# Reading a minibinder interface on RidA

The binder covers one face of a helix and a neighboring loop on the enamine deaminase RidA from Burkholderiales. This surface mixes tyrosine, proline and alanine with polar and charged side chains.

Target sequence: MTSFRINPASLNGEPSAYSNGILVKSSEVTLYVSGQIGVDTKGICSTDFESQTRQAWRNIEAILSEAEMTLKDIVKTTIFLVNSTDYPSFAKVRTEVLKGHKPASTLVYVSALVKPEWKVEIDVIASR

Starting 76-residue minibinder: SREQESILASLQAIAKKDEEEQERLIDALARRIAGSPELVQAFVDVMVDAERKAEVDQVGYRLADRVKEVQRELAQ

Co-folded model of the target and the binder:
Amino acid sequence: MTSFRINPASLNGEPSAYSNGILVKSSEVTLYVSGQIGVDTKGICSTDFESQTRQAWRNIEAILSEAEMTLKDIVKTTIFLVNSTDYPSFAKVRTEVLKGHKPASTLVYVSALVKPEWKVEIDVIASR
Amino acid sequence: SREQESILASLQAIAKKDEEEQERLIDALARRIAGSPELVQAFVDVMVDAERKAEVDQVGYRLADRVKEVQRELAQ
Repeated sequence: MTSFRINPASLNGEPSAYSNGILVKSSEVTLYVSGQIGVDTKGICSTDFESQTRQAWRNIEAILSEAEMTLKDIVKTTIFLVNSTDYPSFAKVRTEVLKGHKPASTLVYVSALVKPEWKVEIDVIASR
Repeated sequence: SREQESILASLQAIAKKDEEEQERLIDALARRIAGSPELVQAFVDVMVDAERKAEVDQVGYRLADRVKEVQRELAQ
């Protein structure tokens, strides 16, 4: 599989933690990951936003691993945040977790997730 | 906005200081922001814009953490 980041100069180039587009040529495997929330294997959801976000990424990583993939195989993320004031914390964690990998990304604020204590949901498409 | 410009200028100035002075200045700025919903939103907007322009700075992330810590202190 070959993939390329697409970041036209007319859109001010490449963002810090994502790409404006990801072009995938010749993929063998594509994995669609259901939106992940910050609930662990015991069903516990932290009250702390950063903790929920790190758990959501761990859940994504576990699913990728079952398909013999890593976070580097992510081509698209869709992120739902409930509180706009959590944006800087989300951006910090994403930068740390993705370690320079820059998938295509959509981030929106929503009025609620399925449960009121859930503060973040991350949807992923991966390809290799 | 004038609030966004002020926060951005402060972040840029802080980034030029040594680490000990950065910590002191970040704490002071966080305490000014945390108690004002308008300043919190201005700070969030600065961070959103910085990420889109590839201008994100670790000082901004440290400020975000400290703002949340101060908000928790104020709620107690």

The binder's third and fourth helices, with the loop between them, face target helix residues S84 to T95 and the target loop around S16. Every mutation is made in the binder, and each mutant is built from and compared with the running best. All structures and outcomes here are computed predictions, untested by experiment.

## 1. M47->L, Y61->Q, K68->A

M47 rests on target P88. Y61 lies against target A91 and K92 and hydrogen-bonds to T95, while K68 pairs with target D86. What happens when all three change?

Prediction: The mutant is computed to be unfavorable. L47 moves to target Y87, and A68 touches target P88, S89 and K92. Q61 has no lasting contact, and the salt bridges from binder K68 and D65 disappear. These losses plausibly outweigh the new packing.

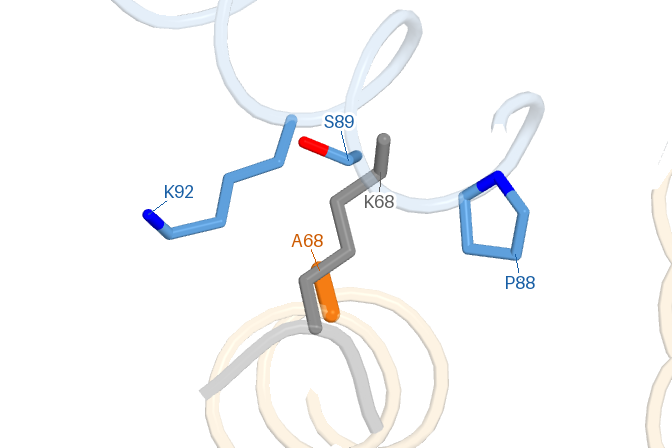
K68->A near target P88, S89 and K92, with the old side chain gray, the new one orange and target residues blue. Dashes in these pictures mark polar contacts in a single prediction; the text goes by what most predictions agree on, which may be fewer bonds.

## 2. F43->Y, A50->V, E51->Q

In helix 3, F43 grazes target P88 and A50 grazes target S16. E51 hydrogen-bonds to target S16 and Y87 and forms a salt bridge with R94. How do these modest substitutions fare?

Prediction: They are predicted to be strongly deleterious. Y43 settles on target P88, but Q51 gives up the glutamate's network and only brushes target E14. That loss is the likely cause, though it is not isolated here.

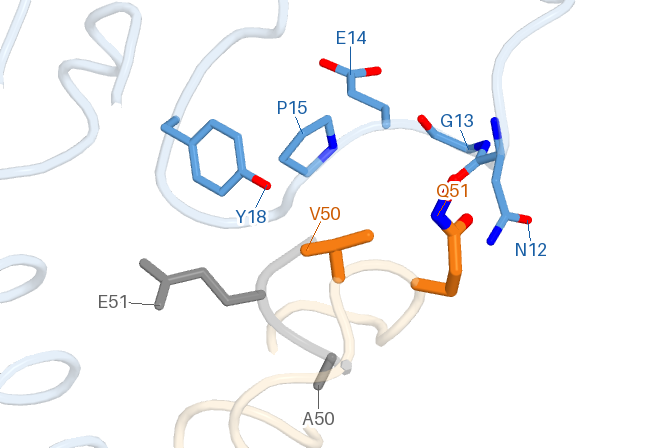
E51->Q and A50->V beside target N12, E14, P15 and Y18.

## 3. V40->T, V46->A, E55->D

V40 sits against target T85, V46 has no stable target partner, and loop residue E55 skims target S16. Do these changes matter?

Prediction: The combination is computed to be unfavorable. T40 scarcely reaches target T85, and D55 loses its light contact. Poorer packing at position 40 may contribute.

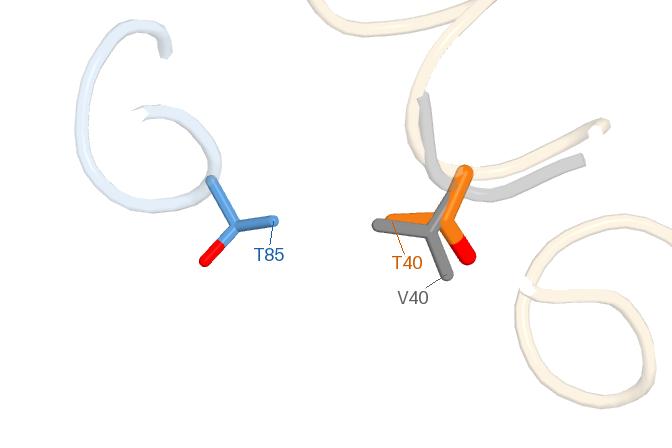
V40->T beside target T85.

## 4. Q41->D, V44->S, A54->G

Q41 hydrogen-bonds to target S84, V44 contacts target S84, T85 and P88, and A54 brushes target E14 to S16. What do smaller residues do here?

Prediction: This mutant is predicted to be beneficial and becomes the running best. D41 only grazes target T85, while S44 retains target P88. Binder F43 now packs against target P88, and binder E51 and E55 gain contacts with target S16. Less bulk may let the binder seat better, but no single mutation can be credited.

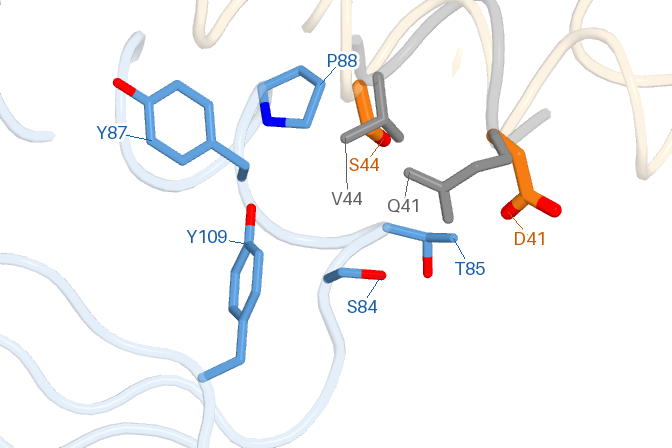
V44->S and Q41->D near target S84, T85, Y87 and P88.

## 5. F43->R

The ring of F43 lies on target P88. Can arginine take its place?

Prediction: The swap is computed to be highly unfavorable. R43 still reaches the proline, while binder K68 trades its salt bridge with target D86 for one with target E50. An aromatic face probably suits proline better than a flexible, charged chain does.

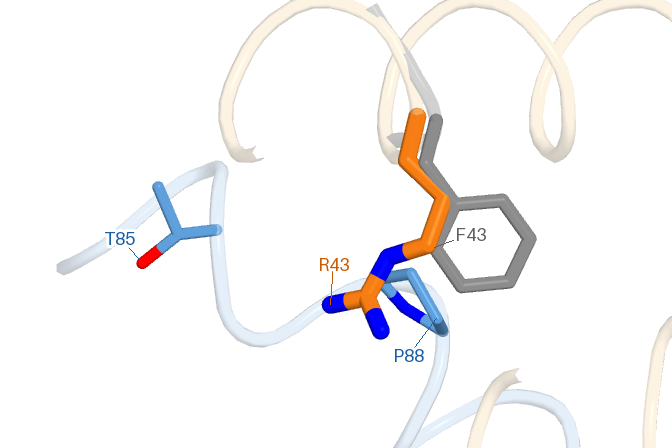
F43->R beside target T85 and P88.

## 6. V48->F

V48, in helix 3, leans on target Y87. What does an aromatic ring bring?

Prediction: Phenylalanine is predicted to be deleterious. It contacts target Y87, but binder E51 stops packing on that tyrosine, suggesting that the added bulk disturbs a neighbor.

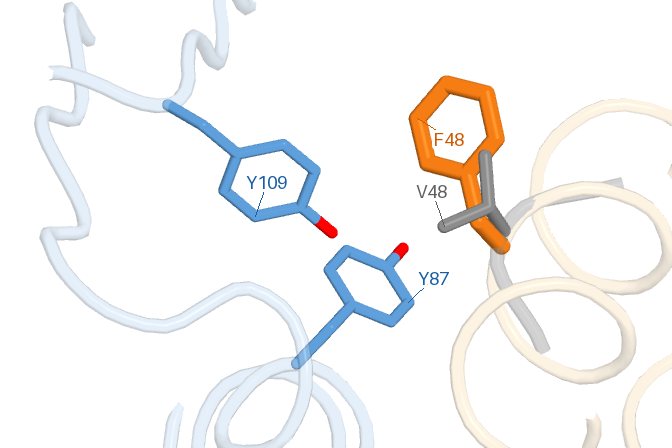
V48->F near target Y87 and Y109.

## 7. M47->R

M47 spans target Y87 and P88. Does another long side chain serve?

Prediction: Arginine is computed to be very unfavorable, and the binder can no longer be placed reliably. Burying a charge against these rings is probably costly.

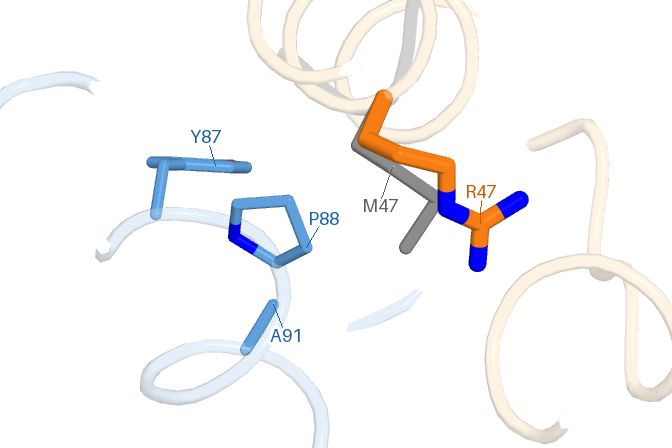
M47->R with target Y87, P88 and A91.

## 8. R72->H

R72, in helix 4, forms a salt bridge with target D48. What follows from putting histidine there?

Prediction: The mutation is predicted to be neutral and is not kept. H72 hardly reaches target D48, so the bridge seems to add little, as is common for exposed ion pairs.

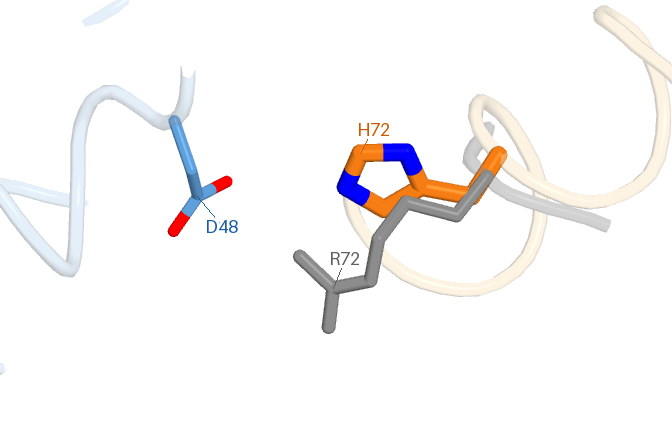
R72->H beside target D48.

## 9. E51->K

E51 touches target S16, Y87 and R94. How is a reversed charge received?

Prediction: Lysine is predicted to be severely deleterious, leaving no dependable binding arrangement. It probably repels target R94, and it cannot accept the tyrosine's hydrogen bond.

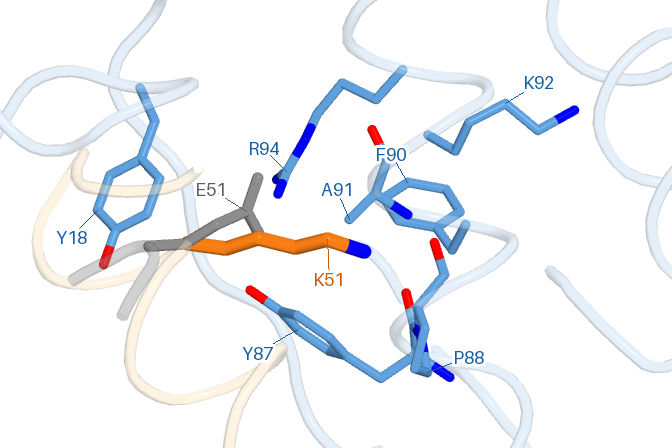
E51->K near target Y18, Y87, A91 and R94.

## 10. A50->Q, E51->I, Q58->T

A50 and Q58 lightly touch target S16 and T95 respectively, while E51 links the target's loop and helix. What does this trio do?

Prediction: It is computed to be strongly unfavorable. I51 nestles against target Y87, P88 and A91, but the binder shifts, and its residues 40, 43 and 44 lose their packing. Nonpolar contact apparently does not make up for the polar network.

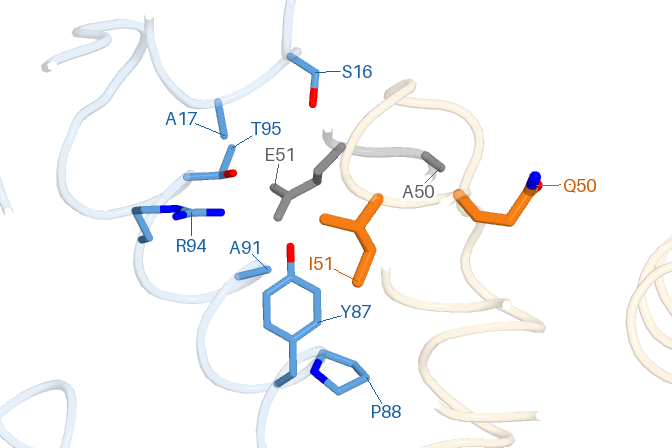
E51->I and A50->Q among target S16, Y87, P88, A91 and R94.

## 11. A50->L, R52->E, Y61->R

A50 skims target S16, R52 skims target P15 and Y18, and Y61 covers target A91, K92 and T95. How does the interface respond?

Prediction: The mutant is predicted to be highly deleterious, and its placement is uncertain. Swapping a ring for a positive charge near target K92 is one possible cause, but there are no reliable contacts to confirm it.

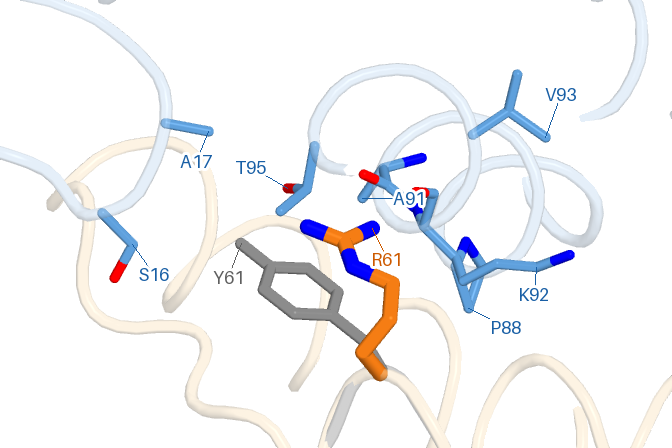
Y61->R near target A91, K92 and T95.

## 12. M47->W, Y61->E, R72->E

M47 contacts target Y87 and P88, Y61 lies along the target helix, and R72 pairs with target D48. What comes of a large ring and two acids?

Prediction: Together they are computed to be very unfavorable. W47 meets target Y87 and A91, but neither glutamate finds a steady partner, and binder E55 and V56 lose their backbone hydrogen bonds to target S16. Both the missing tyrosine and the loosened loop may matter.

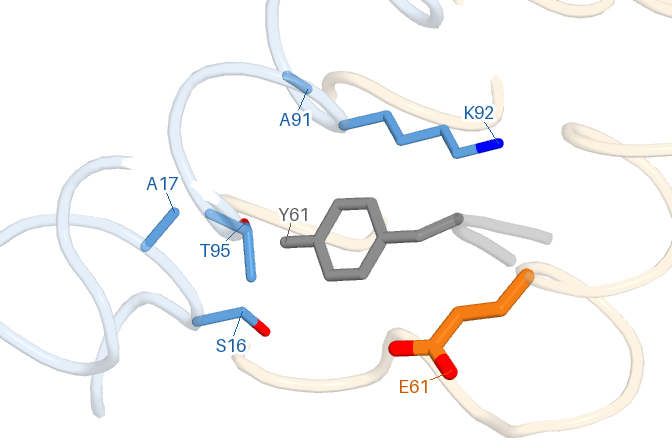
Y61->E with target S16, A91, K92 and T95.

## 13. K53->W

K53, at the end of helix 3, just reaches target N12 and E14. Does tryptophan make a difference?

Prediction: The change is predicted to be neutral, and the running best stands. W53 rests on target N12, and binder R52 gains a backbone hydrogen bond to it. Extra contact at this edge seems to be worth little.

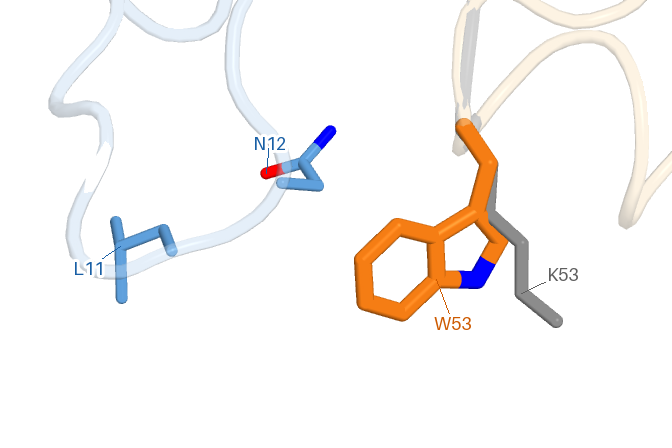
K53->W beside target L11 and N12.

## 14. S44->A, E51->D, Y61->T

S44 touches target P88, E51 engages target S16, Y87 and R94, and Y61 covers target A91, K92 and T95. What if each is trimmed?

Prediction: The result is computed to be strongly unfavorable. A44 and D51 keep those partners, salt bridge included, while T61 retains only target K92. Lost aromatic packing or the acid's shorter reach could be responsible.

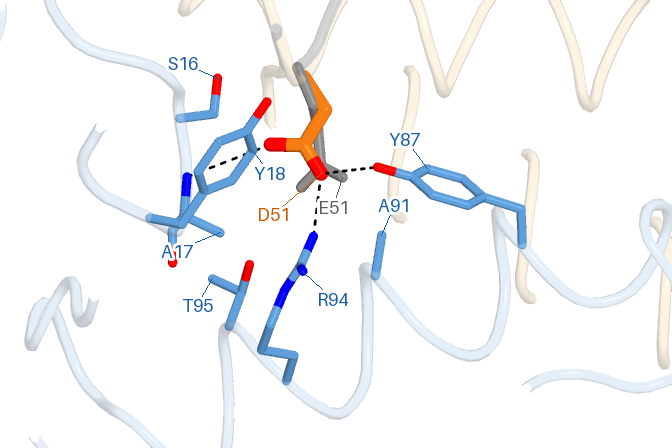
E51->D among target S16, A17, Y87 and R94.

## 15. V48->P

V48 contacts target Y87 from within helix 3. How does proline fare?

Prediction: Proline is predicted to be beneficial, giving a new running best. P48 stays on target Y87, binder M47 gains target A91, and binder Y61 loses its hydrogen bond to target T95. Proline often disrupts helices, but here its compact ring may adjust the backbone in a way that improves packing.

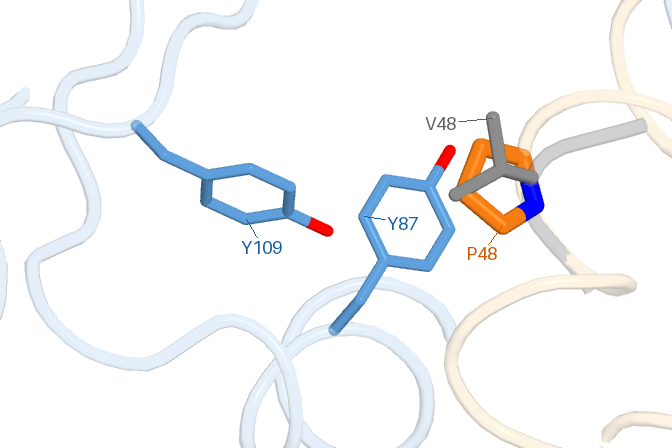
V48->P near target Y87 and Y109.

## 16. E51->S

E51 bonds to target S16 through its backbone and to target Y87 and R94 through its side chain. Can a small hydroxyl serve?

Prediction: Serine is computed to be highly unfavorable, with no trustworthy placement of the binder. Short and uncharged, it presumably cannot bridge the tyrosine and arginine.

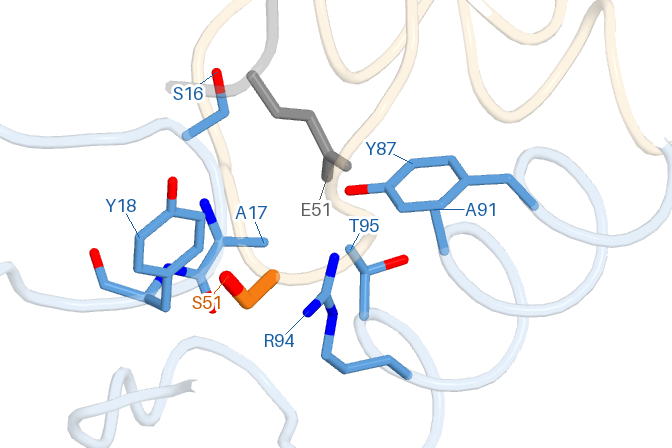
E51->S with target S16, Y87 and R94.

## 17. E51->M, G54->W, K68->N

E51 holds the same network, G54 brushes target E14 to S16, and K68 now only grazes target D86 and S89. What is the combined effect?

Prediction: The mutant is predicted to be severely deleterious, and no clear binding geometry emerges. Losing the carboxylate could suffice to explain this, though W54 may also crowd the target loop.

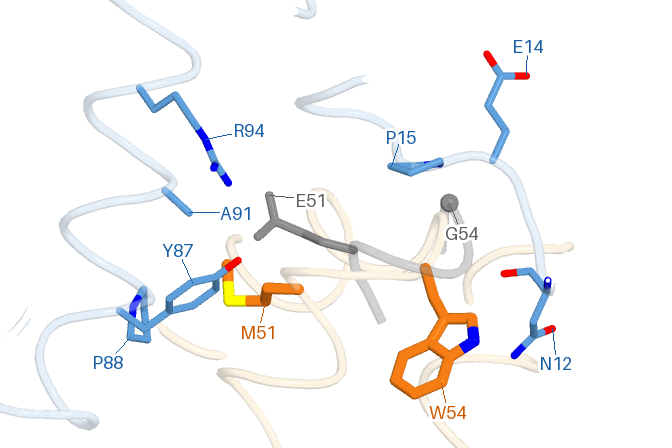
E51->M and G54->W near target E14, P15, Y87 and R94.

## What this surface asks of a binder

The overall best is mutant 15, carrying Q41->D, V44->S, V48->P and A54->G. It is computed to be far more favorable than the starting design.

Final sequence: SREQESILASLQAIAKKDEEEQERLIDALARRIAGSPELVDAFSDVMPDAERKGEVDQVGYRLADRVKEVQRELAQ

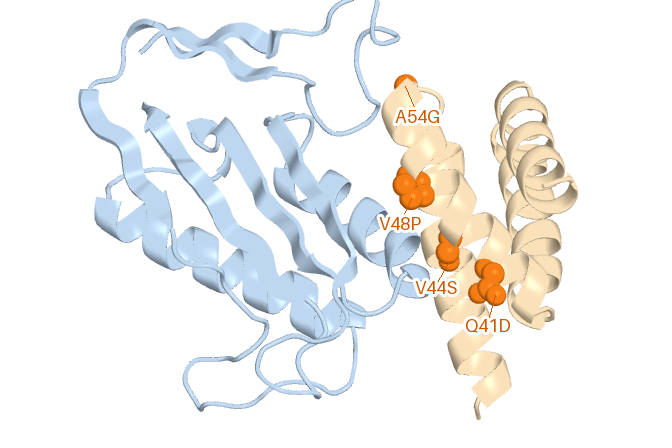
The final complex, with the target pale blue, the binder pale orange and side chains that differ from the start as orange spheres.

Above all, the predictions favor glutamate at binder position 51, joining target S16, Y87 and R94. Every mutant replacing it fares far worse, although only lysine and serine are tried alone.

Along the target helix, they favor uncharged packing: binder F43 on target P88, binder M47 across target Y87, P88 and A91, and a compact proline at binder position 48 on target Y87. Combined mutations also point, less firmly, to binder V40, to small residues at 44 and 54, and to tyrosine at 61, whose packing appears to matter more than its hydrogen bond. The backbone of binder E55 and V56 holds target S16.

The changes to avoid are arginine at binder position 43 or 47, bulk at 48, and loss of E51 or, probably, Y61. Binder positions 53 and 72 each tolerate a substitution without predicted gain.